# Reshaping an antibody against a thioredoxin family protein

The surface this antibody Fv covers is a short stretch of helix bearing histidine, leucine and arginine, surrounded by loops that offer charged side chains and neighbouring tyrosines. It belongs to a thioredoxin family protein from Actinomycetota. Nothing here is measured: every structure and outcome is a prediction.

Target sequence: MGRFGATQAPRVVLYKAEGCHLCGRAKAQLAELRDELGFELVEIAIDSDPELESRYRELIPVVEIDGERVCTYYVQPEPFRRKLAAAQAAAETTGL

Starting antibody: VH: EVQLVESGGGLVKPGGSLKLSCAASGFTFSSYGMSWVRQTPEKRLELVAHISGSGGTTYYPDTVKGRFTISRDNAKNTLYLQMSSLKSEDTAMYYCTRMGYADRRYDYWGQGTTLTVSS VL: DIVMTQSHKFMSTSVGDRVSITCKASQDVIEAVAWYQQRPGQSPKLLIYSADYRATGVPDRFTGSGSGTDFTFTISSVQAEDLAVYYCQQLYELPFTFGGGTKLEIK

Antibody residues are marked VH or VL and numbered sequentially along each chain; unmarked residues are the target's. Each candidate is compared with the baseline, the best design so far.

## VH serine 52 to asparagine

VH Ser52, in CDR-H2, only grazes Glu58. In choosing what to keep, should we expect this candidate to bind worse than the baseline?

Result: No, predicted binding is about the same, and the baseline stands. Asparagine also just grazes Glu58, whose hydrogen bond passes from the VH Gly53 backbone to VH His50.

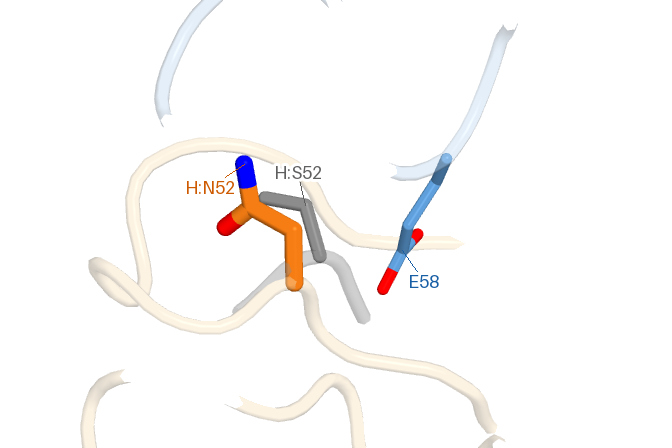
VH serine 52 to asparagine beside Glu58, with the old side chain gray, the new orange and the target blue. In every panel, a dashed line is a polar contact in that particular model; the description keeps to bonds found in a majority of the models.

## VH alanine 102 to proline, VL serine 50 to leucine

VH Ala102, in CDR-H3, rests on Cys20; VL Ser50, in CDR-L2, hardly reaches Leu22. Could these swaps tighten the hold?

Result: Yes, the predicted hold is far tighter, and both enter the baseline. Proline covers Gly19 and Cys20, leucine packs against His21 and Leu22, and VH Tyr101 gains Ile60. Added nonpolar contact probably helps, though neither swap can be credited alone.

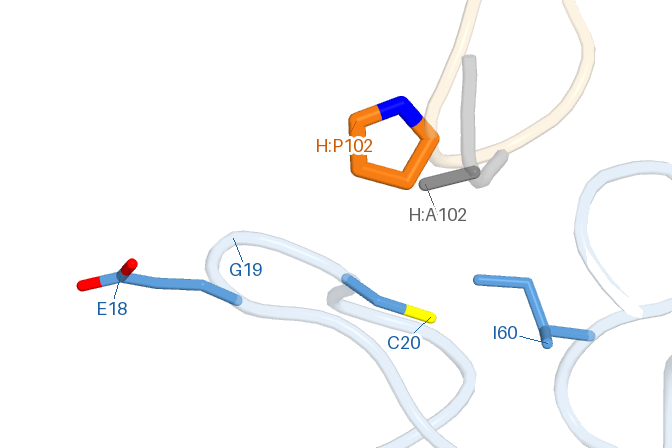
VH alanine 102 to proline near Gly19, Cys20 and Ile60.

## VH serine 31 to proline, VL tyrosine 92 to glutamate

VH Ser31, in CDR-H1, hydrogen-bonds to Arg57 through its backbone. VL Tyr92, in CDR-L3, lies against Tyr74 and hydrogen-bonds to Gln76. Up, down or flat?

Result: Predicted binding is down, so both are dropped. Proline keeps the backbone bond and packs on Arg57. Glutamate touches and hydrogen-bonds to Tyr74 but loses Gln76. Giving up the aromatic ring may be the cost, though proline could contribute.

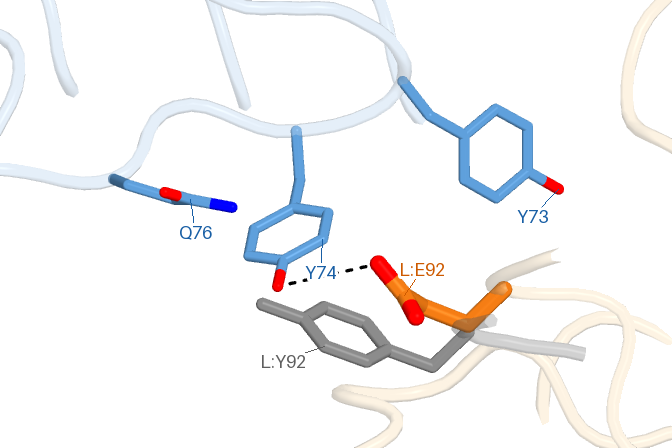
VL tyrosine 92 to glutamate near Tyr73, Tyr74 and Gln76.

## VH serine 52 to asparagine, VL isoleucine 30 to asparagine

VH Ser52 skims Glu58, while VL Ile30, in CDR-L1, packs against Tyr74. Does this pair help, hurt or stay neutral?

Result: Neutral in the prediction; the baseline stays. VH Asn52 remains peripheral, and VL Asn30 still meets Tyr74, suggesting that contact needs no strongly hydrophobic partner.

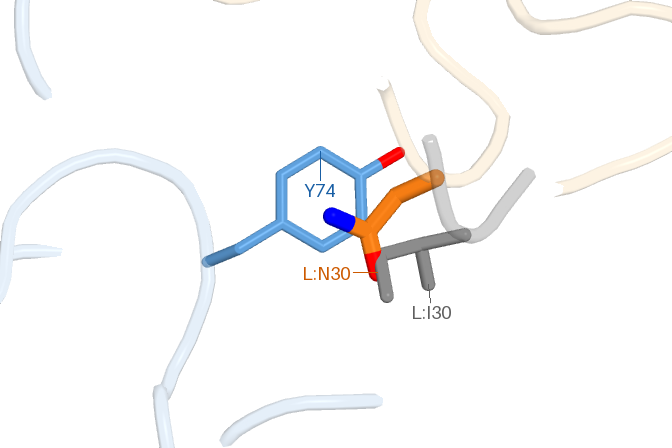
VL isoleucine 30 to asparagine beside Tyr74.

## VL alanine 32 to glycine

In the baseline, this CDR-L1 alanine barely brushes Tyr73. Should we expect worse binding without its methyl group?

Result: No, predicted binding is similar, and alanine stays. Glycine only brushes Tyr74, so the methyl apparently adds little here.

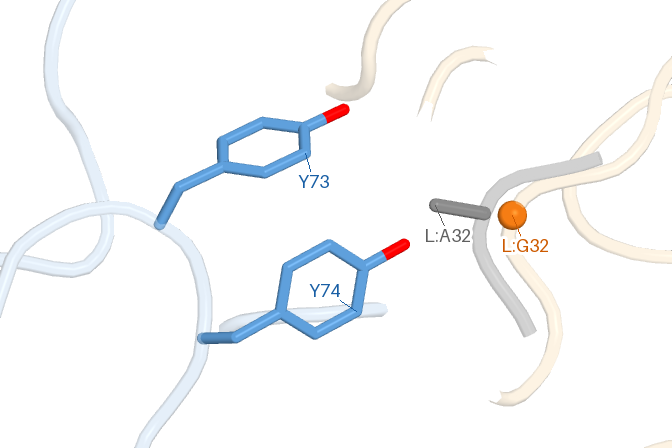
VL alanine 32 to glycine near Tyr73 and Tyr74.

## VH proline 102 to glycine, VL glutamate 31 to aspartate

VH Pro102 covers Gly19 and Cys20. VL Glu31, in CDR-L1, packs against Arg25 and forms a salt bridge with it. Could the smaller pair grip more tightly?

Result: No, the modelled hold stays similar, and neither is kept. Glycine makes only glancing contacts; aspartate retains the salt bridge and hydrogen-bonds to Tyr74. Either proline is dispensable or gains elsewhere offset its loss.

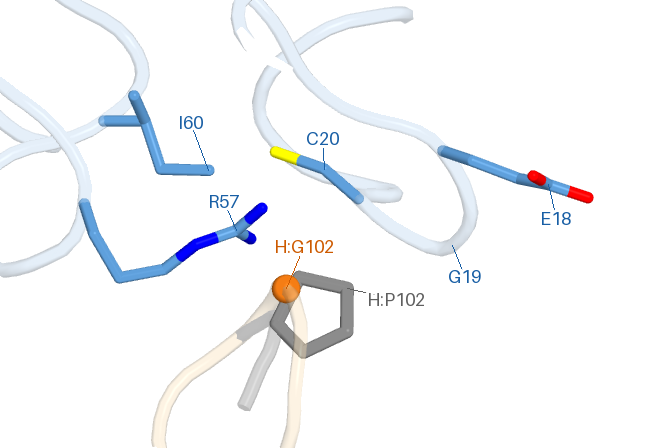
VH proline 102 to glycine near Gly19, Cys20, Arg57 and Ile60.

## VH serine 52 to asparagine, VL isoleucine 30 to asparagine, VL glutamate 31 to valine

VH Ser52 borders Glu58, VL Ile30 touches Tyr74, and VL Glu31 pairs with Arg25. Does binding go up, down or stay flat?

Result: Up, by the prediction, and all three join the baseline. Valine packs on Arg25, while VL Asn30 hydrogen-bonds to that arginine and keeps Tyr74. The two asparagines were neutral without valine, so valine makes the difference in this setting. Plausibly it suits arginine's hydrocarbon stem and leaves the charged tip to VL Asn30.

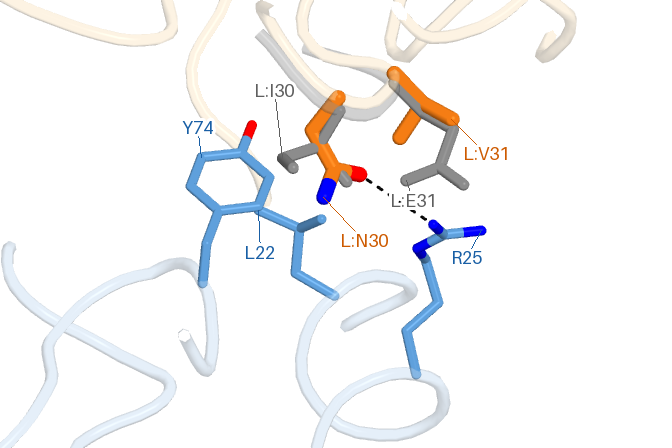
VL glutamate 31 to valine and isoleucine 30 to asparagine near Leu22, Arg25 and Tyr74.

## VH serine 31 to tyrosine, VH asparagine 52 to arginine, VH proline 102 to asparagine

VH Ser31 bonds to Arg57, VH Asn52 grazes Glu58, and VH Pro102 sits on Gly19 and Cys20. Helpful, harmful or neutral?

Result: Very harmful to predicted binding; all are discarded. Tyrosine loses the Arg57 bond, arginine packs on Glu58 and Leu59, and asparagine adds hydrogen bonds to Arg57 and the Glu18 backbone. VH Tyr101 leaves Ile60. The new polar contacts may not repay these losses, but no single swap can be blamed.

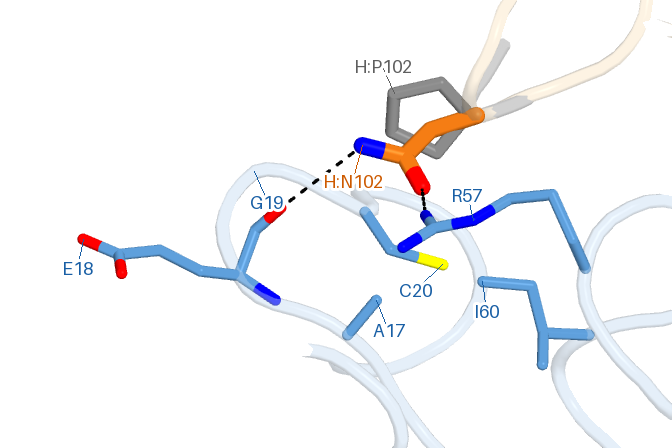
VH proline 102 to asparagine near Glu18, Gly19, Cys20 and Arg57.

## VH tyrosine 32 to arginine, VH aspartate 103 to glutamate

VH Tyr32 scarcely touches Arg57. VH Asp103, in CDR-H3, packs against Cys20, His21 and Leu22 and hydrogen-bonds to the backbone of the latter two. Should we expect this candidate to fall below the baseline?

Result: Yes, predicted binding is far worse, and the baseline holds. The new arginine puts positive charge beside Arg57. Glutamate keeps aspartate's contacts, but VH Pro102 loses Gly19 and VL Tyr49 loses His21. Repulsion, the longer acid or both could be responsible.

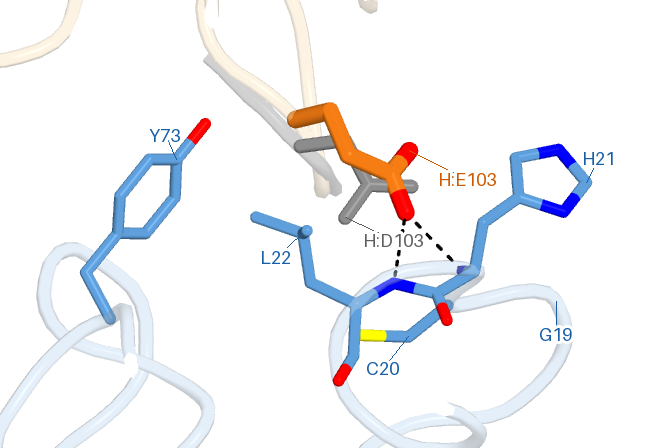
VH aspartate 103 to glutamate near Cys20, His21 and Leu22.

## VH tyrosine 101 to aspartate

This CDR-H3 tyrosine packs against Arg57 and Ile60. Could aspartate hold more tightly?

Result: No, the predicted hold is far looser, so tyrosine stays. Aspartate hardly reaches Arg57, and VH Ser31 loses its bond there. This site seems to need a broad packing surface more than an opposite charge.

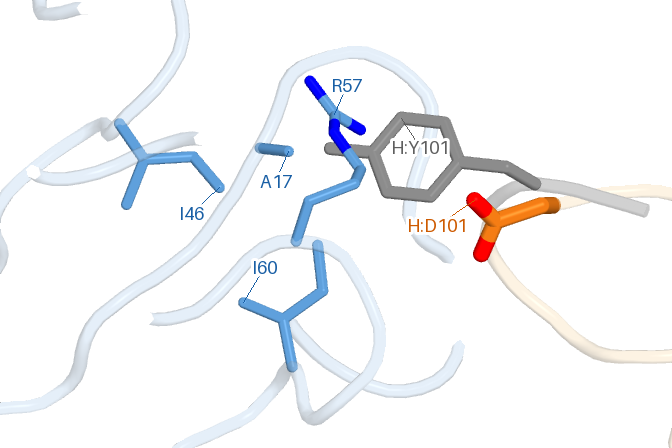
VH tyrosine 101 to aspartate near Arg57 and Ile60.

## VL alanine 32 to glycine, beside VL Asn30 and Val31

In the present baseline, VL Ala32 packs against Tyr74. Up, down or flat?

Result: Predicted binding goes up, and glycine is carried forward. It barely touches Tyr74, so contacts do not explain the gain. Since this swap was neutral earlier, its backbone freedom may suit the altered loop.

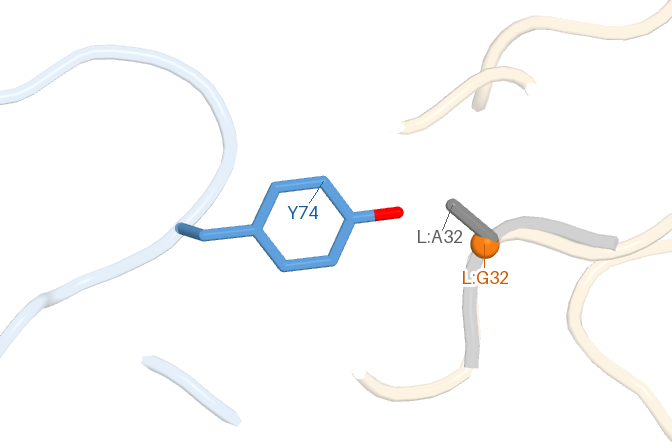
VL alanine 32 to glycine beside Tyr74.

## VH serine 31 to valine, VL valine 31 to leucine, VL tyrosine 49 to glutamate

VH Ser31 bonds to Arg57, VL Val31 rests on Arg25, and framework residue VL Tyr49 lies against His21. How would you rate these: help, harm or neutral?

Result: They greatly harm modelled binding and are dropped. Valine keeps the backbone bond and packs on Arg57, and leucine still meets Arg25, but glutamate scarcely reaches His21. Lost aromatic packing is the likeliest cause, though it is not tested alone.

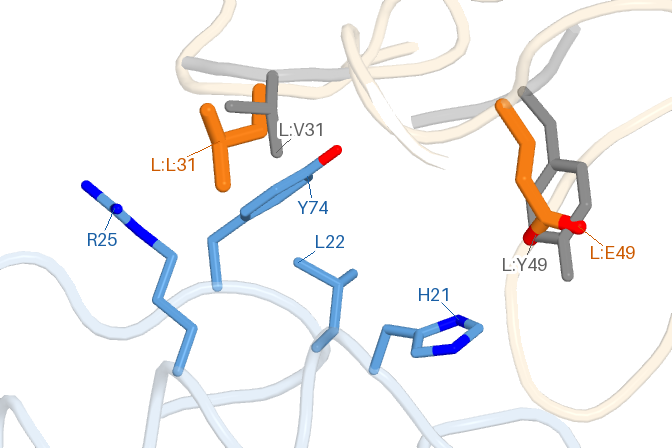
VL valine 31 to leucine and tyrosine 49 to glutamate near His21, Leu22 and Arg25.

## VH asparagine 52 to aspartate, VH aspartate 103 to asparagine

VH Asn52 skims Glu58; VH Asp103 hydrogen-bonds to the backbone of His21 and Leu22. Should we expect worse binding from this exchange?

Result: Yes, far worse in the prediction, so neither is kept. VH Asp52 presses against the likewise negative Glu58. VH Asn103 bonds to the Gly19 and His21 backbone, losing the Leu22 bond and the Cys20 packing. Backbone NH groups at the start of a helix generally welcome a carboxylate, so either swap may hurt.

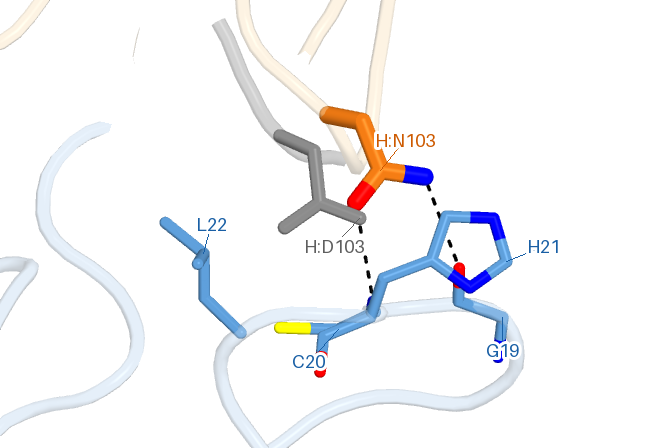
VH aspartate 103 to asparagine near Gly19, Cys20, His21 and Leu22.

## VL asparagine 30 to leucine

VL Asn30 hydrogen-bonds to Arg25 and packs against Tyr74. Could leucine tighten the grip?

Result: No, the computed grip is far looser, and asparagine remains. Leucine keeps Tyr74 but cannot hydrogen-bond to Arg25. Isoleucine served while VL Glu31 paired with that arginine, so the loop probably needs a polar partner for Arg25 at one position or the other.

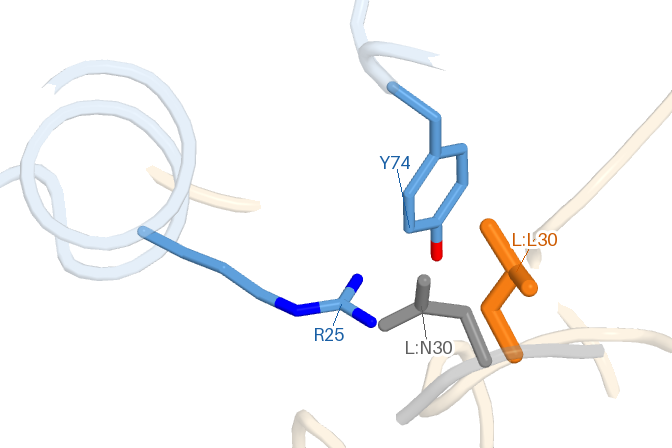
VL asparagine 30 to leucine near Arg25 and Tyr74.

## VH arginine 104 to asparagine

This CDR-H3 arginine lies against Tyr73. Does binding go up, down or stay flat?

Result: Down, as predicted by the model, and arginine is retained. Asparagine barely meets Tyr73, presumably being too short to cover the ring.

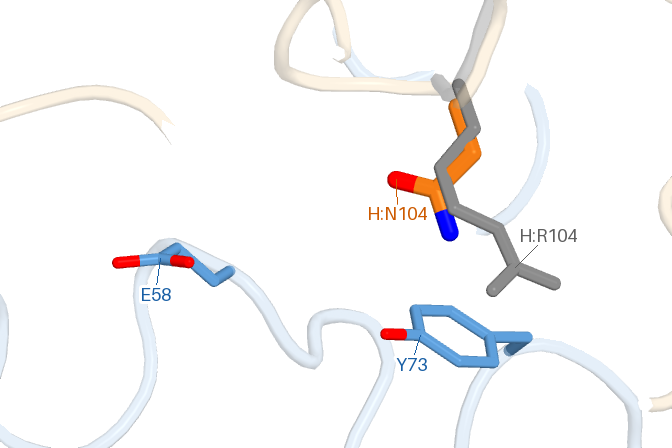
VH arginine 104 to asparagine near Glu58 and Tyr73.

## What this target wants

The best design carries VH Asn52 and Pro102 with VL Asn30, Val31, Gly32 and Leu50. It is predicted to bind far better than the start, with a confidently modelled interface.

Final antibody: VH: EVQLVESGGGLVKPGGSLKLSCAASGFTFSSYGMSWVRQTPEKRLELVAHINGSGGTTYYPDTVKGRFTISRDNAKNTLYLQMSSLKSEDTAMYYCTRMGYPDRRYDYWGQGTTLTVSS VL: DIVMTQSHKFMSTSVGDRVSITCKASQDVNVGVAWYQQRPGQSPKLLIYLADYRATGVPDRFTGSGSGTDFTFTISSVQAEDLAVYYCQQLYELPFTFGGGTKLEIK

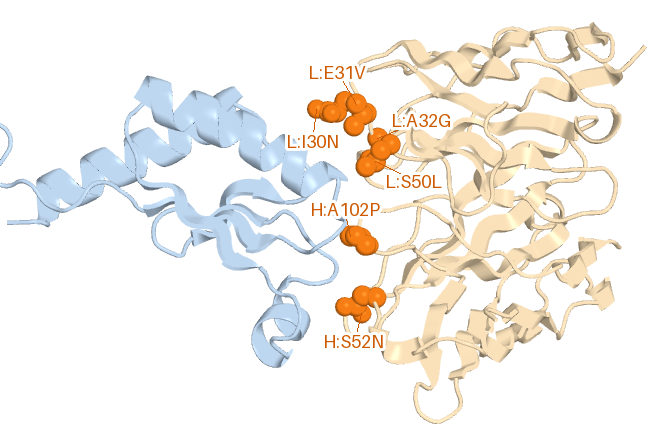
The final complex, with the target pale blue, the antibody pale orange and the changed side chains as orange spheres.

In CDR-H3, the predictions favor an aromatic VH Tyr101 against Arg57 and Ile60, a compact residue at VH 102 over Gly19 and Cys20, a short acid at VH 103 facing the His21 and Leu22 backbone, and a long VH Arg104 along Tyr73. The backbones of VH Ser31 and Gly53 hold Arg57 and Glu58.

In VL, they favor Tyr49, Leu50 and Tyr53 around the target's His21, with VL Leu50 also covering Leu22, and VL Tyr92 against Tyr74 and Gln76. Arg25 is best served by polar VL Asn30 beside nonpolar VL Val31, with VL Gly32 helping in that context.

They argue against trading packed tyrosines for acids or leaving Arg25 without a polar partner. Less certainly, since these swaps come in combinations, they also argue against altering VH Asp103 or placing like charges beside Arg57 and Glu58.